# Reshaping a nanobody against a phage tail fiber protein

The starting design was a 121-residue nanobody with no reliably modelled position on its target, a phage tail fiber protein from Nocardiaceae.

Target sequence: MAIATTGLKNTMCDAYKGAGTWLSLHTSSPGSTGANEATGGSPAYARKQTTWGTSSGGAVTGTSVTFDVAAGTYTHWGLWTASSGGTYLDGGALSASQSPGAQSQIVAPITYTQT

Starting nanobody: QVQLQESGGGLVQPGGSLRLSCAASGRTDNIILMSWFRQAPGKEREFVAVAVWPTGKTFYADSVQGRFTVSRDDAKNTVYLQMNSLKPEDTAVYYCAIEKSIGDGVREDYWGQGTQVTVSA

Modelled complex:
Amino acid sequence: MAIATTGLKNTMCDAYKGAGTWLSLHTSSPGSTGANEATGGSPAYARKQTTWGTSSGGAVTGTSVTFDVAAGTYTHWGLWTASSGGTYLDGGALSASQSPGAQSQIVAPITYTQT
Amino acid sequence: QVQLQESGGGLVQPGGSLRLSCAASGRTDNIILMSWFRQAPGKEREFVAVAVWPTGKTFYADSVQGRFTVSRDDAKNTVYLQMNSLKPEDTAVYYCAIEKSIGDGVREDYWGQGTQVTVSA
Repeated sequence: MAIATTGLKNTMCDAYKGAGTWLSLHTSSPGSTGANEATGGSPAYARKQTTWGTSSGGAVTGTSVTFDVAAGTYTHWGLWTASSGGTYLDGGALSASQSPGAQSQIVAPITYTQT
Repeated sequence: QVQLQESGGGLVQPGGSLRLSCAASGRTDNIILMSWFRQAPGKEREFVAVAVWPTGKTFYADSVQGRFTVSRDDAKNTVYLQMNSLKPEDTAVYYCAIEKSIGDGVREDYWGQGTQVTVSA
């Protein structure tokens, strides 16, 4: 027996967005620790900060961020408490793998949905 | 698969304290949130508290703020709910739940069977 109202889902979204705002890219699954984070490049790869919007309809979307990346294959995203170091909070696969052949930029939106 | 087991419920007098436990077993990698909910007879299930699993950061419903505290033991994959200054209105079945990431921004929810807390006036 689970009663999942939109109001309750939005409360969980509010908890999620309060945990962290820094996004990362990864060359393979981050696992449970945030492994395989991107590195290198000129401009160098760095995490980018999203701004979370309003929780509504059981979901919340952060603003898209733009990563500078070296040539390589990027398959996953991560969420962190800080721009460097910090605590790995969450991650998932990108909607499609990105494999630039040279230094490039990758734009990533983020949505959290409480189901 | 994740299995959740709540424990620590019981009968207590108003003003008393109880400590609930929620132990997670099975595939416990990538837990994002671990939450407590409660449901009194004839009422909708309501949010009580949530912990962000990797950091331990916590959030509480207004009705329990200052009286309930969530903590965790990472070595045991266990979350605790310390309930102080209990009131008859806290009488409910308390459920533990986790949200776990399974990739691509997709989450799965797992729920325990619940533990009864009764605060008798």

The structures and binding effects here are model predictions, and experiments might disagree. Nanobody residues are numbered sequentially, without an antibody numbering scheme.

## The three binding loops

The first design put glycine in place of Asn30 in CDR1 and tyrosine in place of Pro54 in CDR2. Neither original residue had a known partner. The prediction was that the pair weakened binding. The nanobody remained unplaced, so contacts offered no explanation.

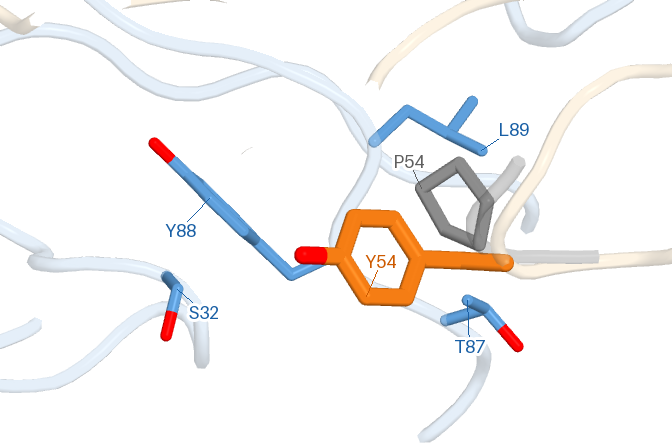
Tyrosine in place of Pro54 near target Thr87 and Leu89, with the old side chain gray, the new orange and the target's residues blue. Here and below, any dashes link polar atoms that lie close in one sampled model; the text goes by what most predictions agree on, which may be fewer bonds.

Next came alanine in place of Ile32 and tyrosine in place of Lys57, also without established contacts. This variant was predicted to bind about as well as the start, and its position stayed uncertain.

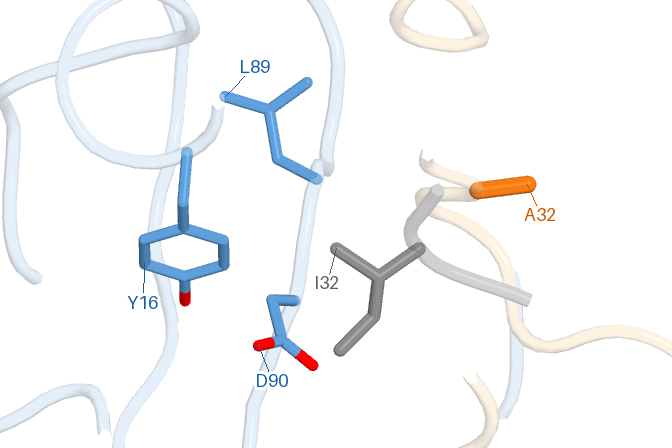
Alanine in place of Ile32, with target Tyr16, Leu89 and Asp90.

Glycine in place of Asn30 returned, alongside methionine in place of Glu99 in CDR3, again with no known partners. Afterward, the nanobody showed a gain in predicted affinity, and this design became the current lead. It now had a credible pose, with Met99 against the target's Tyr112 and Gly30 making no lasting contact. An uncharged, greasy side chain plausibly suited the aromatic ring, though neither change was tested alone.

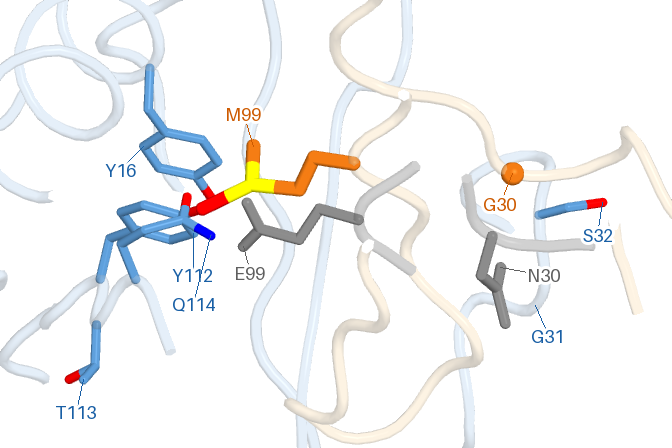
Methionine in place of Glu99 and glycine in place of Asn30, with target Tyr16, Ser32 and Tyr112.

## CDR2 and the target helix

The nanobody's Val52 rested on the target's helical Ala19. Phenylalanine went in its place, and what followed for predicted binding was impairment. The pose became uncertain again, perhaps because the large ring fitted poorly against the helix.

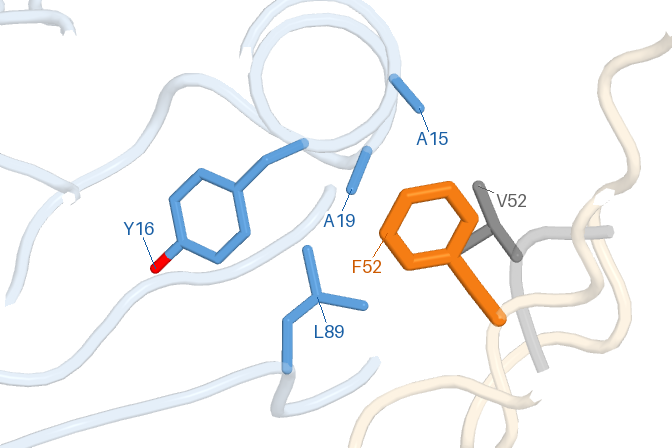
Phenylalanine in place of Val52, with target Ala15 and Ala19.

Introduced at the same spot over target Ala19, proline in place of Val52 gave a greatly improved computed affinity and became the current lead. The nanobody shifted, and Pro52 covered the target's Ala15, Gly18 and Ala19. These small residues probably left a shallow surface suited to a compact, rigid ring. Nanobody Asp29 also gained a hydrogen bond to target Ser32, while Ile32 picked up target Leu89 and Pro54 lost it.

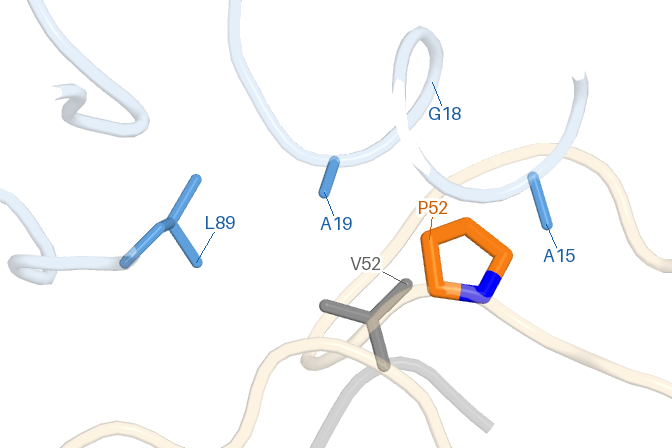
Proline in place of Val52, with target Ala15, Gly18 and Ala19.

## CDR3 and the strand around target Asp90

Alanine went in place of Ser35, which grazed target Met12, and asparagine in place of Arg107, which met target Tyr112 and formed a salt bridge with Asp90. With both changes, the modelled complex formed much less readily. Asn107 hardly reached either partner, and nanobody Ser101 and Asp104 each lost a hydrogen bond. The missing charge pair was a likely cause, though Ala35 may have contributed.

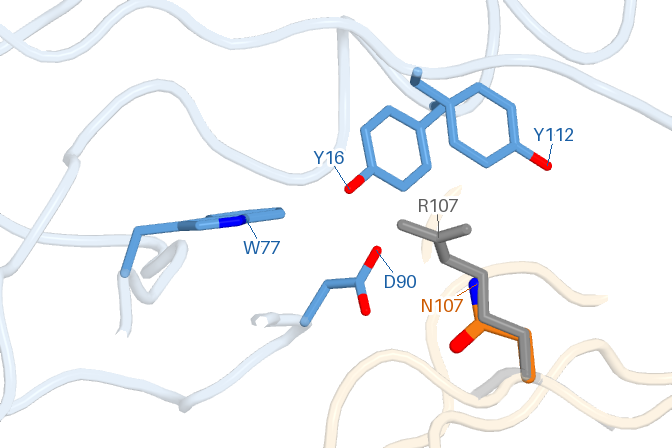
Asparagine in place of Arg107, with target Asp90 and Tyr112.

Glycine was tried in place of Ser101, which hydrogen-bonded to target Asp90. The model suggested that this left binding essentially unchanged. The bond disappeared, while framework Phe37 and Phe47 gained contact with target Met12. Either the bond was worth little or the new packing compensated.

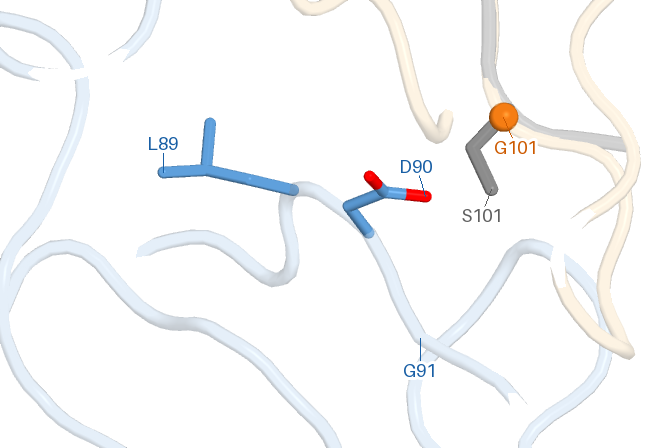
Glycine in place of Ser101, with target Leu89 and Asp90.

The next design combined arginine in place of Ser101, Asp90's partner, with tyrosine in place of Pro54, which only brushed target Thr81. This variant was predicted to bind better and became the current lead. Arg101 hydrogen-bonded to the target backbone at Ser32, Tyr88 and Leu89 and lay against Tyr88 and Asp90, while Tyr54 covered target Thr87 and Leu89. Both longer side chains apparently reached new surface, outweighing lost CDR1 contacts, but their shares could not be separated.

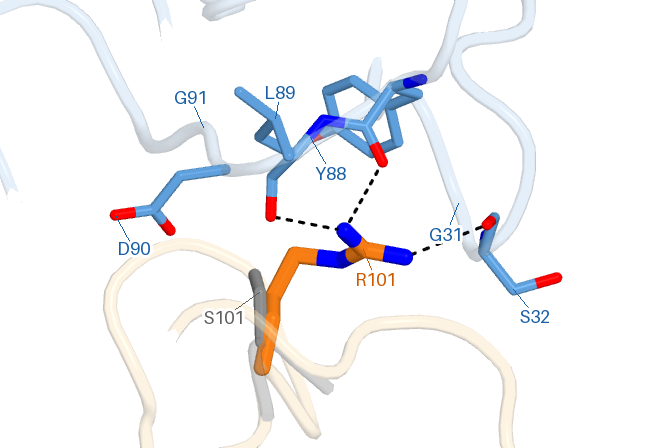
Arginine in place of Ser101, with target Ser32, Tyr88, Leu89 and Asp90.

Glycine then went in place of Arg101, with its three backbone partners, and proline in place of Phe59, which lay across target Thr11, Asp14 and Ala15. The nanobody showed a large loss in predicted affinity relative to the current lead. Gly101 merely skimmed target Ser32, and Pro59 kept only Thr11. The lost hydrogen bonds probably mattered, and proline may also have strained CDR2.

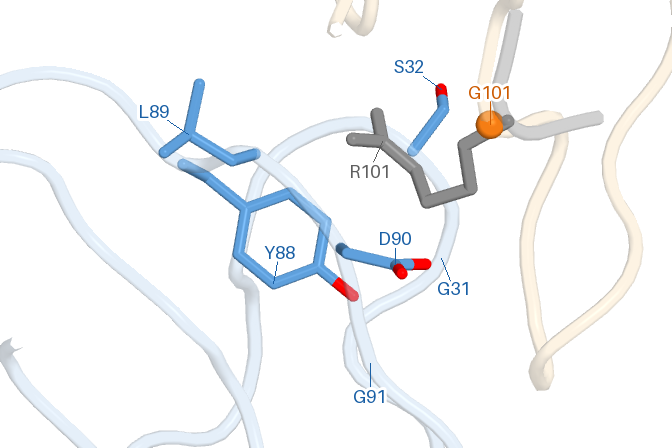
Glycine in place of Arg101, with target Ser32, Tyr88 and Leu89.

The nanobody was next changed by lysine in place of that same Arg101 and asparagine in place of Asp29, which lightly touched target Ser32. The model found no net effect on binding. Asn29 stayed peripheral, while Lys101 bonded to the backbone of target Gly31 and lay along Tyr88, Asp90 and Gly91. A long, positive side chain seemed to matter more than its exact partners.

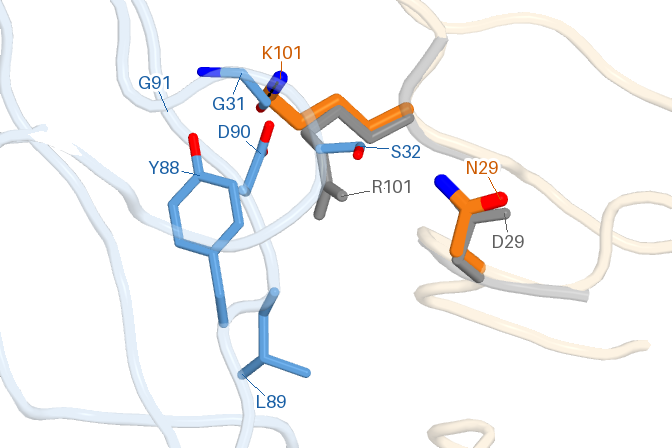
Lysine in place of Arg101 and asparagine in place of Asp29, with target Gly31, Ser32 and Asp90.

## Along the helix face

Introduced alone, serine in place of Phe59, the ring over target Thr11, Asp14 and Ala15, roughly conserved predicted affinity. Ser59 kept only a faint contact with Thr11. The ring thus looked dispensable, suggesting that the earlier paired loss came from removing Arg101 or from proline itself.

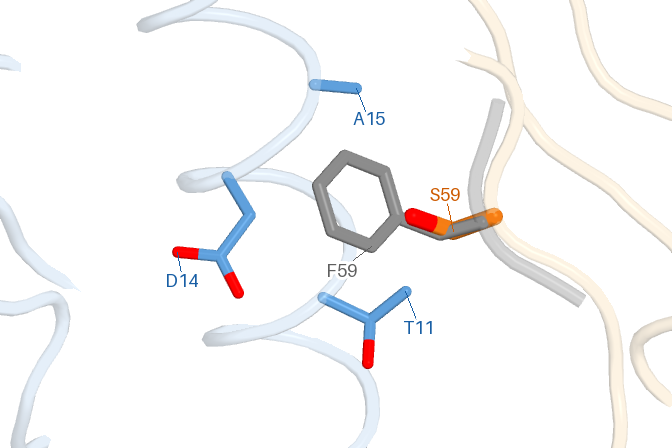
Serine in place of Phe59, with target Thr11, Asp14 and Ala15.

Phenylalanine went in place of Leu33, which touched target Ala15, and alanine in place of Tyr54, which covered target Thr87 and Leu89. The modelled complex then formed far less readily. Phe33 reached target Met12, Ala15, Tyr16 and Tyr112, but nanobody Ile32, Val50 and Met99 each lost a contact, and Ala54 scarcely met the target. Crowding at one site, a gap at the other, or both could explain the result.

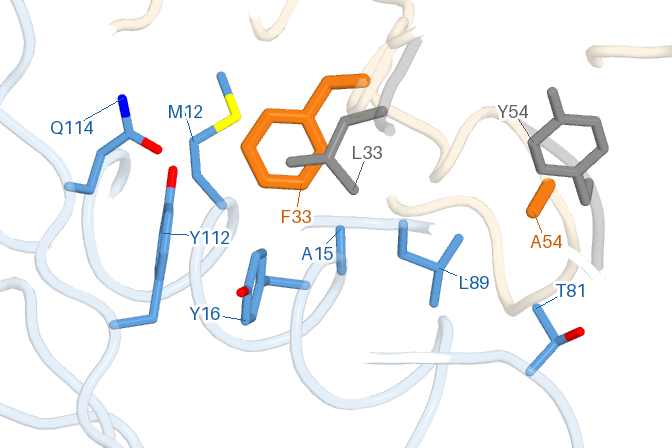
Phenylalanine in place of Leu33 and alanine in place of Tyr54, with target Ala15, Tyr16 and Leu89.

Another design put asparagine in place of Ser35, at the edge of target Met12, and threonine in place of Pro52, over target Ala15, Gly18 and Ala19. The pair was predicted to weaken binding sharply. Asn35 added no contact, and Thr52 lost Ala15. Nanobody Thr55 gained a hydrogen bond to target Gly18, which apparently did not compensate.

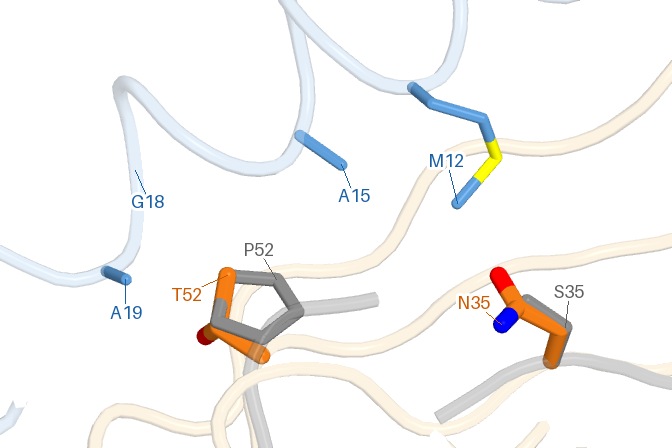
Threonine in place of Pro52 and asparagine in place of Ser35, with target Met12, Ala15, Gly18 and Ala19.

Asparagine in place of Pro52 altered the same three-residue contact, this time alone. The variant bound much worse in the model. Asn52 hydrogen-bonded to the backbone of target Ala15 and touched Ala19, but lost Gly18. Proline's close fit and stiffness were probably worth more than that bond.

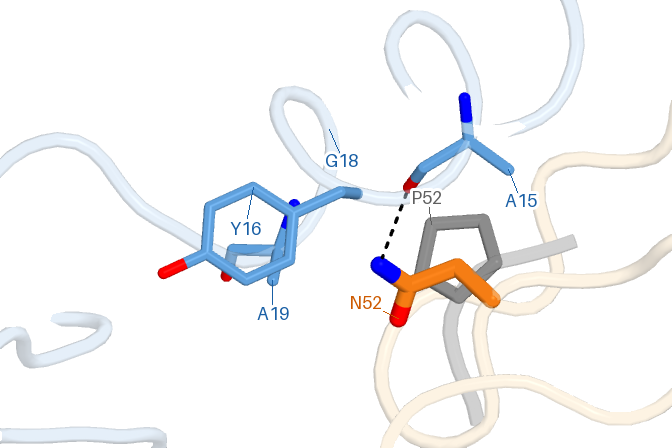
Asparagine in place of Pro52, with target Ala15, Gly18 and Ala19.

## The target's loops and the helix end

Leucine was tried in place of Arg101, which bonded to the target backbone at Ser32, Tyr88 and Leu89. Afterward, the nanobody showed a steep drop in predicted affinity. It adopted a different pose, with Leu101 against target Tyr16 and Leu89. Unable to donate side-chain hydrogen bonds, leucine presumably suited the polar site poorly.

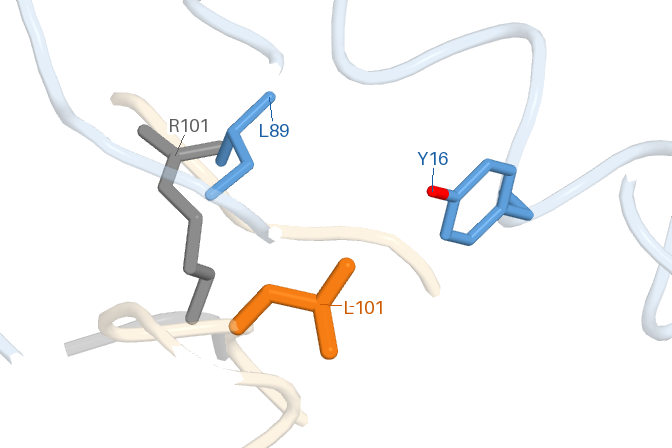
Leucine in place of Arg101, with target Tyr16 and Leu89 and the old nanobody overlaid on the new pose.

Isoleucine went in place of Val50, which touched target Met12 and Ala15, and histidine in place of Asp104, which hydrogen-bonded to target Ser29 and His76. What followed for predicted binding was impairment. Ile50 kept the same partners, whereas His104 held no stable contact, making the lost aspartate bonds the likelier cause.

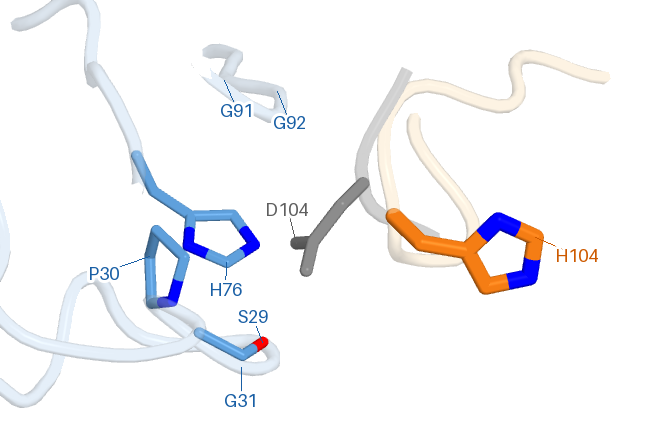
Histidine in place of Asp104, with target Ser29 and His76.

Tyrosine was introduced in place of Pro52, on the helix, together with glycine in place of Tyr54, over target Thr87 and Leu89. Computed affinity was badly compromised. Tyr52 kept all three helix partners and bonded to the backbone of target Ala15, but Gly54 made only glancing contacts, and framework Phe37 and Phe47 lost target Met1 and Leu8. Bulk at 52, lost packing at 54 or a looser loop could each have contributed.

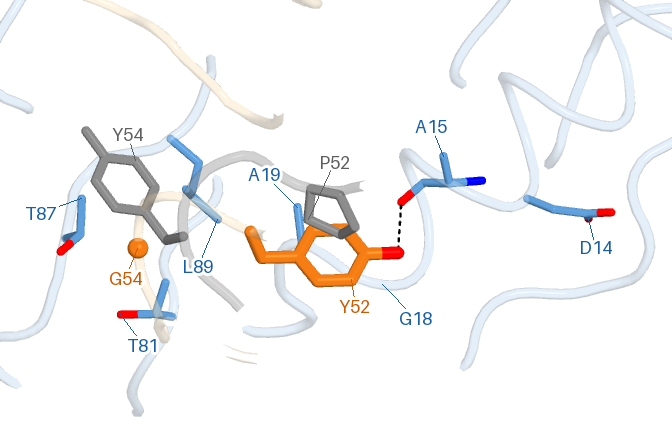
Tyrosine in place of Pro52 and glycine in place of Tyr54, with target Ala15, Ala19, Thr87 and Leu89.

## What this target wants

The best design carried Gly30, Pro52, Tyr54, Met99 and Arg101. It was predicted to bind far better than the start, through a confidently modelled interface.

Final nanobody: QVQLQESGGGLVQPGGSLRLSCAASGRTDGIILMSWFRQAPGKEREFVAVAPWYTGKTFYADSVQGRFTVSRDDAKNTVYLQMNSLKPEDTAVYYCAIMKRIGDGVREDYWGQGTQVTVSA

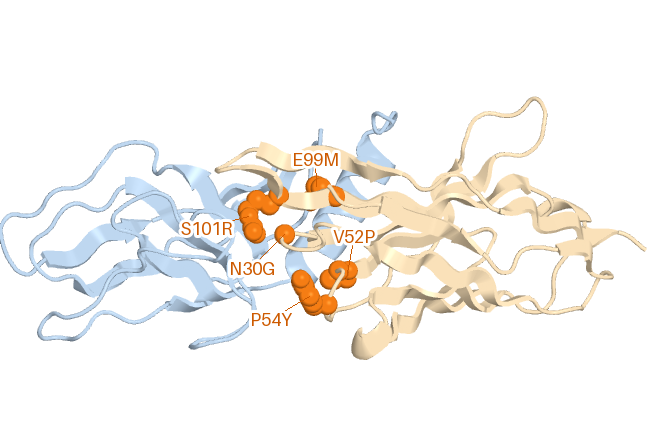
The final complex, with the target pale blue, the nanobody pale orange and side chains that differ from the start as orange spheres.

The predictions favored nonpolar packing along the target helix, most clearly proline at nanobody position 52 over Ala15, Gly18 and Ala19. They also supported methionine at 99 against target Tyr16 and Tyr112, and tyrosine at 54 over target Thr87 and Leu89, although those changes were only tested in pairs.

On the polar side, they favored arginine or lysine at 101 near the target's backbone and Asp90, arginine at 107 for the salt bridge to Asp90, and aspartate at 104 for target Ser29 and His76. The evidence for 104 and 107 also came from paired changes. Position 59 tolerated serine.

The predictions argued against aromatic or polar replacements at 52, leucine at 101, and probably shrinking 54 or removing the charges at 104 and 107.